The target was a DUF2442 domain-containing protein from Lentzea albidocapillata.

Target sequence: MTSAQETTNQPQQRRRIECKDALGRARTLEVFLNDEGRLCLSVPVGGSAQLDWFDVDVLSAYVDVLRRQMPGTGAW

Starting nanobody, numbered sequentially along the chain: QVQLVESGGGLVQPGGSLRLSCAASGITGEILLMGWYRQAPGKQRELVARSSPGGYTKYADSVKGRFTISRDNDKSTVYLQMNSLKPEDTAVYYCNIDYYDDGTGTFDDSWGQGTQVTVSS

Here is the predicted structure of the unmutated complex.
């Protein structure tokens, strides 16, 4: 399988969750840690992502595993 | 090094049942999503069923009410119970997982080798 995502960008590490935007159109929500170790959610255009129970469970699991790598545990 | 092994395929008459199993080995982290896809000759691979970590499920419309996905997290195994089989269900069935490795902080998307299901009178 050919993929532009094999380069220096790590798009295969970003997780994509199916959702709907505010107009009910099928879209995706991306979940990842950025280079500064912050959890990022890339939401659909318009700023709304609507998730059903399945996708809430998936989002929760992705957040749980990613938060283990976030810096700042301990020192303030 | 996660490896997926599907089993349970075969030849069955219309109206029959089969149960597919997919066992994952080499786990050094967490299996998040588990699912079944199928591909008939000359067609694109299509989603059949998915299971979330908490056991929520999604199905293709063509199999709703006939197929049931389940998972056993203790055995790292996902199942597909296939009832009321039709000739249109004939395909190679693949399991797929989304897996997170705590040591490397990376995800991996792994596929099995496939198991043939043939529904024919």
């Amino acid at each position: 399988m050919t993929s532009a995502q094999e380069t220096t960008n790590q798009p295969q590490q970003r997780r994509r969750i199916e959702c709907k935007d505010a107009l009910g159109r099928a879209r995706t929500l991306e979940v990842f840690l950025n280079d500064e170790g912050r959890l990022c959610l890339s939401v659909p255009v318009g700023g709304s992502a609507q998730l059903d129970w399945f996708d809430v469970d998936v989002l929760s699991a992705y957040v749980d595993v990613l938060r283990r790598q976030m810096p700042g545990t301990g020192a303030w | 090094q996660v490896q997926l092994v599907e089993s349970g395929g075969g030849l069955v008459q219309p109206g029959g049942s089969l149960r597919l199993s997919c066992a994952a080995s080499g786990i050094t982290g967490e299996i998040l999503l588990m699912g079944w896809y199928r591909q008939a000759p000359g067609k694109q691979r299509e989603l059949v069923a998915r299971s979330s970590p908490g056991g929520y499920t999604k199905y293709a419309d063509s199999v709703k009410g006939r197929f049931t996905i389940s998972r056993d997290n203790d055995k790292s195994t996902v199942y597909l119970q296939m009832n009321s089989l039709k000739p249109e269900d004939t395909a190679v069935y693949y399991c797929n997982i989304d897996y997170y490795d705590d040591g490397t902080g990376t995800f991996d998307d792994s596929w099995g080798q496939g198991t043939q299901v043939t529904v024919s009178s």

All structures and binding effects here were predicted, not measured, and could be mistaken.

## Mutant 1

The starting nanobody, the first template, received P to A at position 53, D to V at 98 and F to Y at 107. P53 had touched target A61, D98 had bonded to target R15 and Y62, and F107 had rested on target R15, Y62, V65 and L66.

Following these mutations, the target was predicted to be bound far worse. No reliable pose emerged, leaving the cause open, although valine could not have kept the salt bridge to R15.

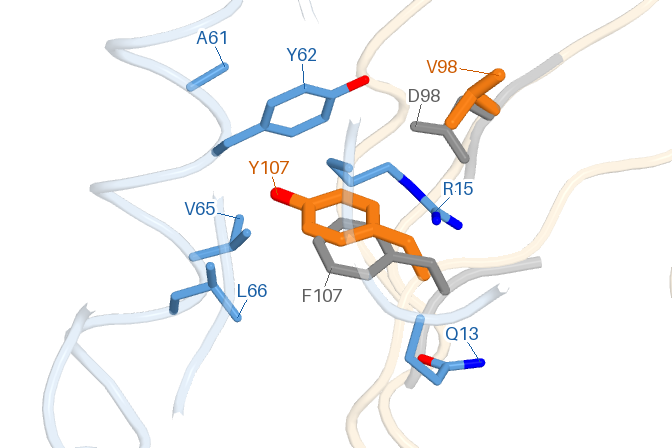
Positions 107 (F to Y) and 98 (D to V) are overlaid on the earlier pose near target R15 and Y62, with old side chains gray, new ones orange and target residues blue. Throughout, dashed lines are the polar contacts of just the one model drawn; some don't hold up in repeat predictions, and the text doesn't count them.

## Mutant 2

CDR3 received Y to W at position 100, G to L at 105 and F to W at 107. Y100 had contacted target V65 and Q69, G105 had grazed Q69, and F107 had covered the patch around target Y62.

At first look, the trio seemed to help predicted binding, and it became the template. W100 reached target T8, L105 met S3 and T7, and W107 added packing on Q13. Broader coverage probably outweighed a lost salt bridge between binder D102 and target R68, though no single mutation could be credited.

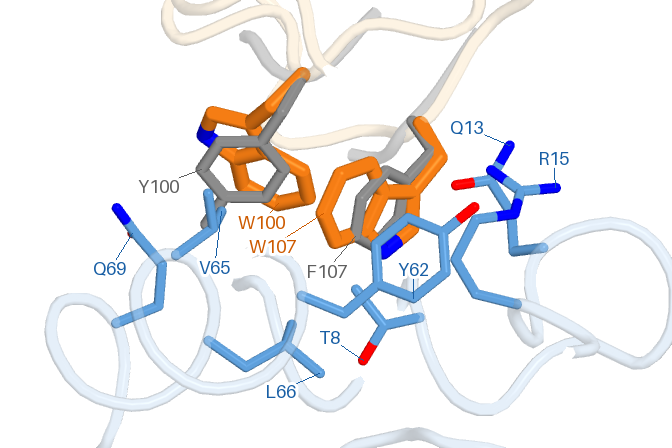
Tryptophans at positions 100 and 107 are shown with target T8, Q13, Y62 and V65.

## Mutant 3

The mutation was Y to K at position 56, where the CDR2 tyrosine had lain against target W53, F54 and D57.

Predicted binding was about steady, so the template stayed. Lysine touched the same residues, suggesting that its long carbon chain could stand in for the ring.

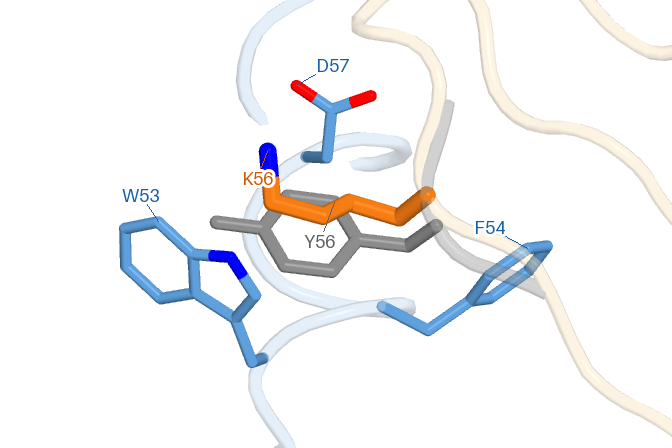
Y to K at position 56 is shown beside target W53, F54 and D57.

## Mutant 4

CDR2 received R to W at position 50, S to V at 52 and G to R at 54. R50 and S52 had touched target F54, while S52 and the G54 backbone had hydrogen-bonded to target D57.

Afterward, the target was predicted to be bound far worse. R54 formed a salt bridge with D57, but both hydrogen bonds vanished, as did binder K58's bridges to target D52 and D55. The added bulk may have disturbed this polar network.

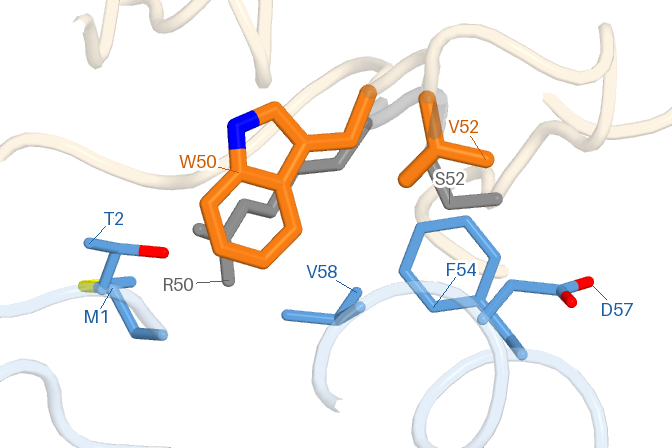
Positions 52 (S to V) and 50 (R to W) are shown near target F54 and D57.

## Mutant 5

This mutant combined E to D at position 30, L to I at 33 and G to Q at 54. E30 had paired with target R68 but sat near acidic D64, L33 had touched target F54 and V58, and G54 had bonded to target D57.

The set appeared to improve modelled binding and was carried forward. D30 kept R68 and touched V65, I33 retained only V58, and Q54 added a second hydrogen bond to D57. That bond may have helped, as may the shorter acid's escape from repulsion by D64.

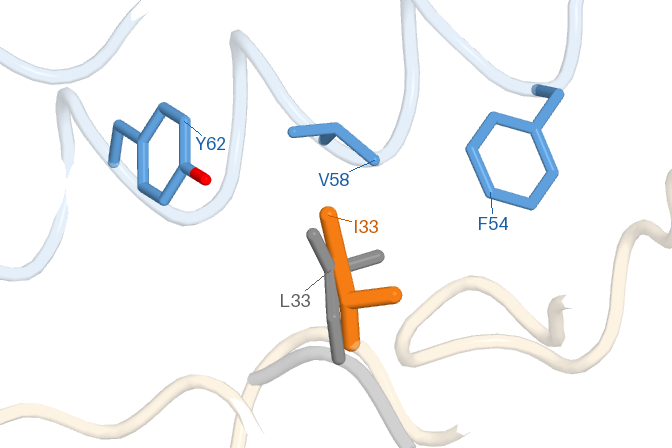
L to I at position 33 is shown with target F54, V58 and Y62.

## Mutant 6

The mutations were K to S at position 58, T to H at 106 and W to Y at 107. K58 had bridged target D52 and D55, T106 had touched target T7 and Q13, and W107 had spanned the patch around target Y62.

For this mutant, predicted binding was much lower. The pose shifted, S58 made no salt bridges, and Y107 left target Y62, V65 and L66. Two separate anchors had probably weakened together.

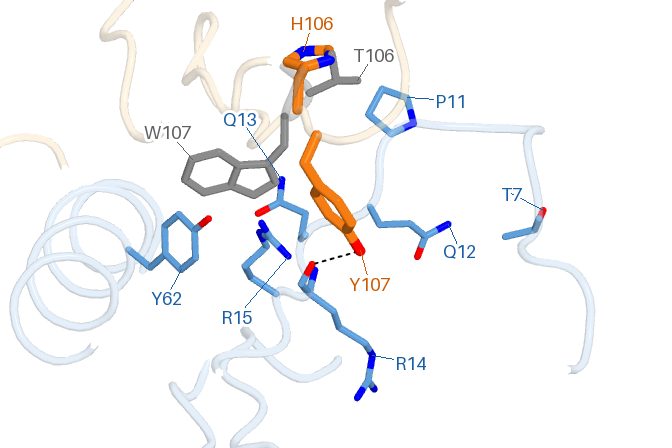
Positions 107 (W to Y) and 106 (T to H) are shown near target P11, R14 and R15.

## Mutant 7

Next came S to M at position 52, K to H at 58 and D to W at 98. The original residues had bonded, respectively, to target D57, to D52 and D55, and to R15 and Y62.

With these mutations, the target was expected to be bound far worse. The model found no dependable pose, so losing three polar anchors was only a plausible explanation.

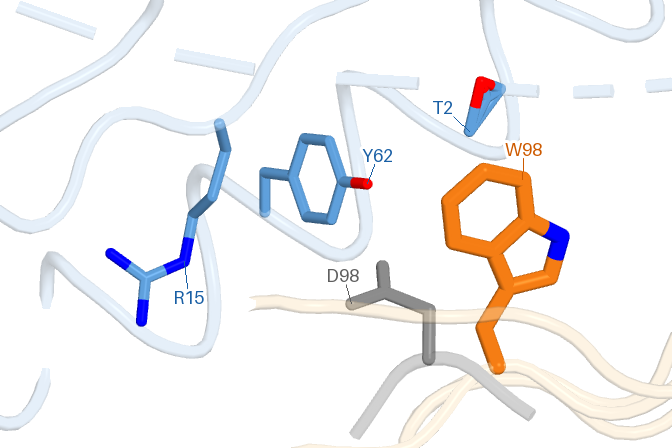
D to W at position 98 is shown with target T2, R15 and Y62.

## Mutant 8

The single mutation was P to V at position 53, whose ring had rested on target V58 and A61.

The swap seemed to hurt predicted binding. V53 made a backbone hydrogen bond to target D57 but lost the packing. Proline's rigidity may also have helped shape CDR2.

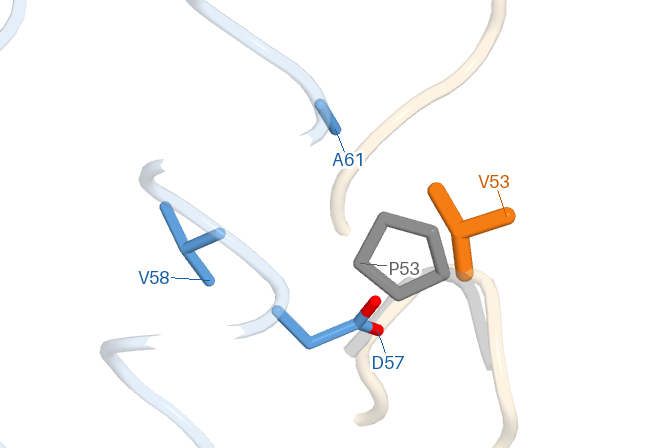
P to V at position 53 is shown beside target D57, V58 and A61.

## Mutant 9

This mutant carried I to D at position 33, Y to R at 56 and D to E at 98. I33 had touched target V58, Y56 had covered target W53, F54 and D57, and D98 had held target R15 and Y62.

Computed binding was much lower. D33 and E98 both paired with R15, and R56 with D57, but the hydrogen bonds from binder position 98 to Y62 and from binder Q54 to D57 disappeared. Extra salt bridges apparently could not repay these losses and the lost packing on V58 and F54.

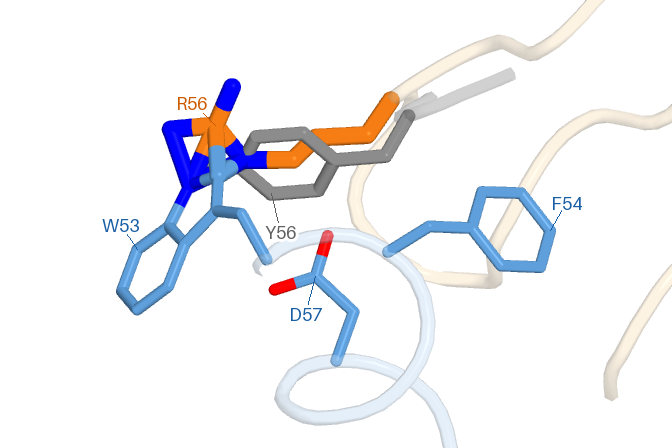
Y to R at position 56 is shown with target W53, F54 and D57.

## Mutant 10

CDR2 received R to I at position 50, S to W at 51 and K to Y at 58. R50 and K58 had touched target F54, S51 had only brushed it, and K58 had also bridged target D52 and D55.

Following these mutations, the target was predicted to be bound far worse. Y58 lay on target W53 and F54, while I50 and W51 gained nothing. Removing two positive charges facing an acidic region was a likely cost.

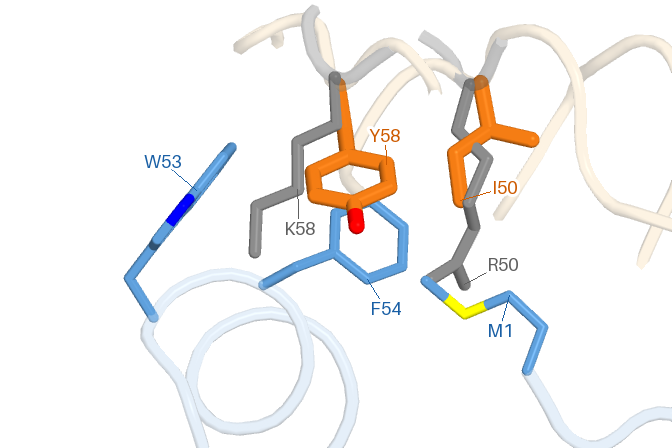
Positions 58 (K to Y) and 50 (R to I) are shown near target W53 and F54, with the old binder overlaid on the new pose.

## Mutant 11

The mutations were S to T at position 51, S to R at 52 and T to H at 57. Binder S51 and T57 had hardly reached target F54, whereas S52 had hydrogen-bonded to target D57.

The combination appeared to hurt predicted binding badly. R52 formed a salt bridge with D57, but binder P53 came off target V58 and A61. Arginine may have been too large despite its suitable charge.

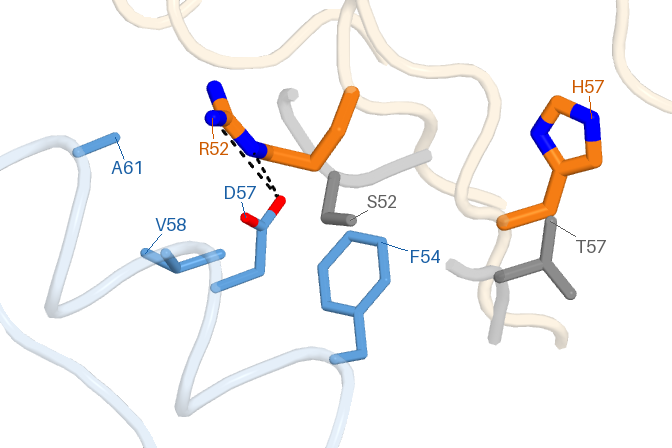
Positions 52 (S to R) and 57 (T to H) are shown near target F54 and D57.

## Mutant 12

This mutant had L to V at position 32, T to M at 106 and W to H at 107. L32 had touched target A61 and Y62, T106 target T7 and Q13, and W107 the patch around Y62.

Modelled binding was much lower. V32 kept its partners and added target V58, but the pose moved, and M106 and H107 scarcely met the target. The loss of CDR3 packing was the likelier cause.

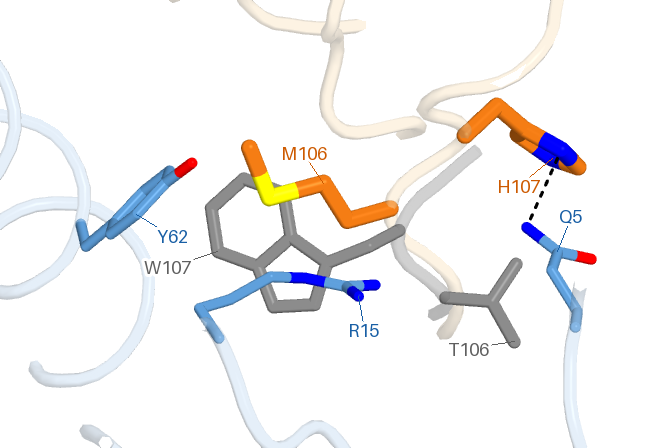
Positions 107 (W to H) and 106 (T to M) are shown near target Q5, R15 and Y62, with the old binder overlaid on the new pose.

## Mutant 13

The mutations were L to G at position 32, K to R at 58 and L to F at 105. L32 had rested on target A61 and Y62, K58 had bridged target D52 and D55, and L105 had touched target S3 and A4.

After these mutations, the target was expected to be bound far worse. R58 kept both bridges and added target E18, but G32 had no stable contact and F105 only grazed target Q69. Lost hydrophobic packing probably outweighed the extra charge pair.

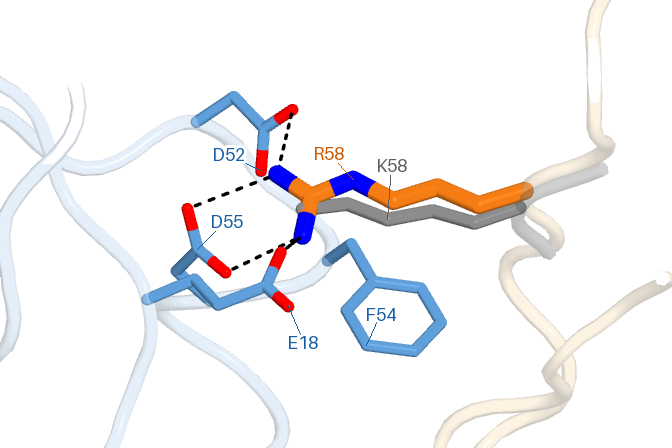
K to R at position 58 is shown with target E18, D52, F54 and D55.

## Mutant 14

The mutation was L to I at position 32, where the CDR1 leucine had touched target A61 and Y62.

It seemed to help predicted binding and gave a new template. I32 kept both partners, while binder P53 moved from target V58 and A61 to D57. The contacts did not explain the gain, though isoleucine's branching may have fitted better.

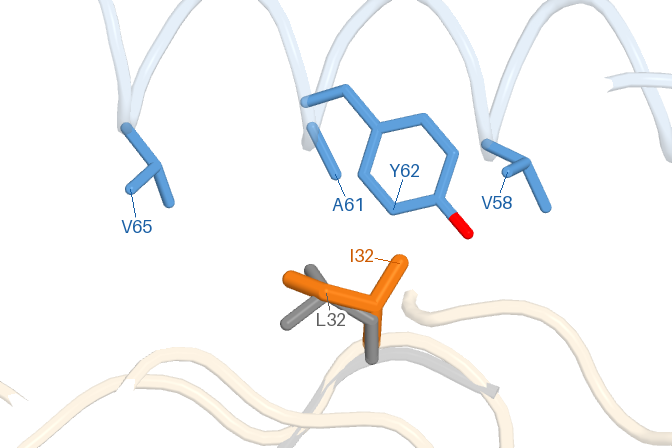
L to I at position 32 is shown with target V58, A61, Y62 and V65.

## Mutant 15

This mutant combined D to K at position 30, P to T at 53 and Y to F at 56. D30 had contacted target V65 and R68, P53 target D57, and Y56 target W53, F54 and D57.

Predicted binding was lower. F56 kept its contacts and T53 bonded to D57 through the backbone, but K30 lost the R68 salt bridge. Either the charge reversal or the missing proline could have been responsible.

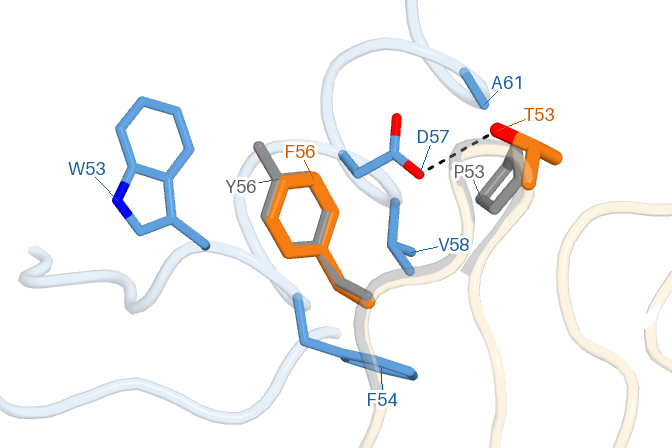
Positions 56 (Y to F) and 53 (P to T) are shown near target W53, F54 and D57.

## Mutant 16

The single mutation was D to R at position 98, whose acid had bonded to target R15 and Y62.

Following it, the target was predicted to be bound worse. R98 lost both bonds, and binder W100 and L105 came away from target A4. A positive charge facing R15 was probably unfavorable.

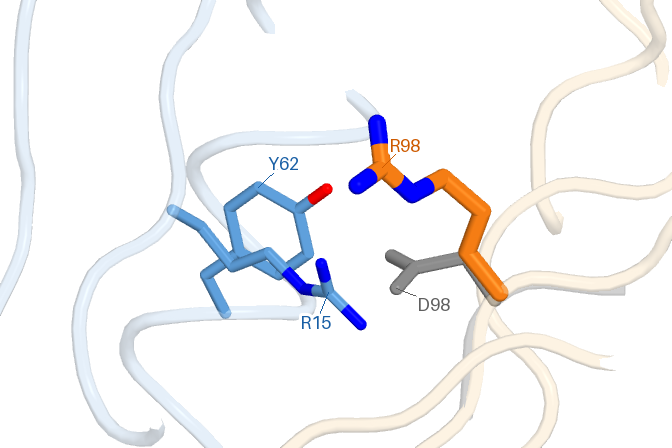
D to R at position 98 is shown with target R15 and Y62.

## Mutant 17

The mutations were R to L at position 50, S to D at 52 and D to H at 98. R50 had touched target F54, S52 had bonded to target D57, and D98 to target R15 and Y62.

The set appeared to harm predicted binding severely, and no trustworthy pose resulted. An acid at position 52 might have repelled D57, but the effects could not be separated.

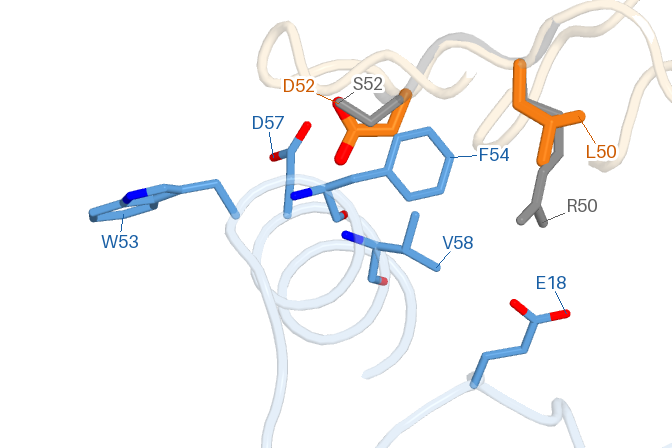
Positions 52 (S to D) and 50 (R to L) are overlaid on the earlier pose near target F54 and D57.

## Mutant 18

The mutation was S to L at position 52, where serine had touched target F54 and hydrogen-bonded to D57.

Computed binding was much lower. L52 gained packing on target V58, but its own hydrogen bond to D57 and both from binder Q54 were gone. The site apparently needed a small hydrogen-bond donor, consistent with every other mutant at this position.

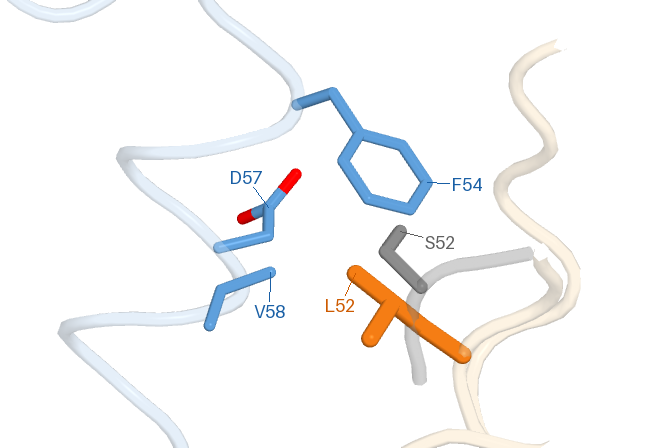
S to L at position 52 is shown with target F54, D57 and V58.

## What the predictions favored

The best design was mutant 14, which also carried the mutations of mutants 2 and 5 and was predicted to bind far better than the start.

Final sequence: QVQLVESGGGLVQPGGSLRLSCAASGITGDIIIMGWYRQAPGKQRELVARSSPQGYTKYADSVKGRFTISRDNDKSTVYLQMNSLKPEDTAVYYCNIDYWDDGTLTWDDSWGQGTQVTVSS

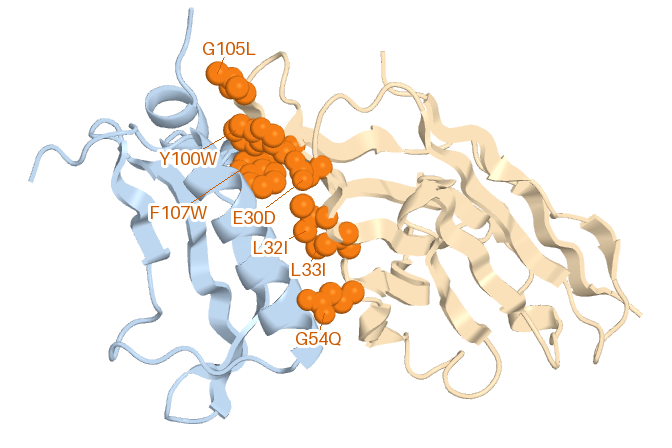
The final complex is shown with the target pale blue, the binder pale orange and mutated side chains as orange spheres.

The predictions favored hydrophobic coverage of the target's helical face around V58, A61, Y62 and V65, using isoleucines at binder positions 32 and 33 and tryptophans at 100 and 107. Binder L105 and T106 extended that coverage toward the target's N-terminus. Among these, only I32 was tested alone.

Around this face, they favored acids at binder positions 30 and 98 opposite target R68 and R15, and a positive charge at 58 opposite target D52 and D55. Target D57 was best served by a small serine at 52, proline at 53 and glutamine at 54. Binder R50 and Y56 lay on target F54, with lysine tolerated at 56.

The predictions argued against bulk at position 52, replacing proline at 53 and reversing the charge at 98. Less directly, they disfavored shrinking the ring at 107 and trading established packing or hydrogen bonds for extra salt bridges.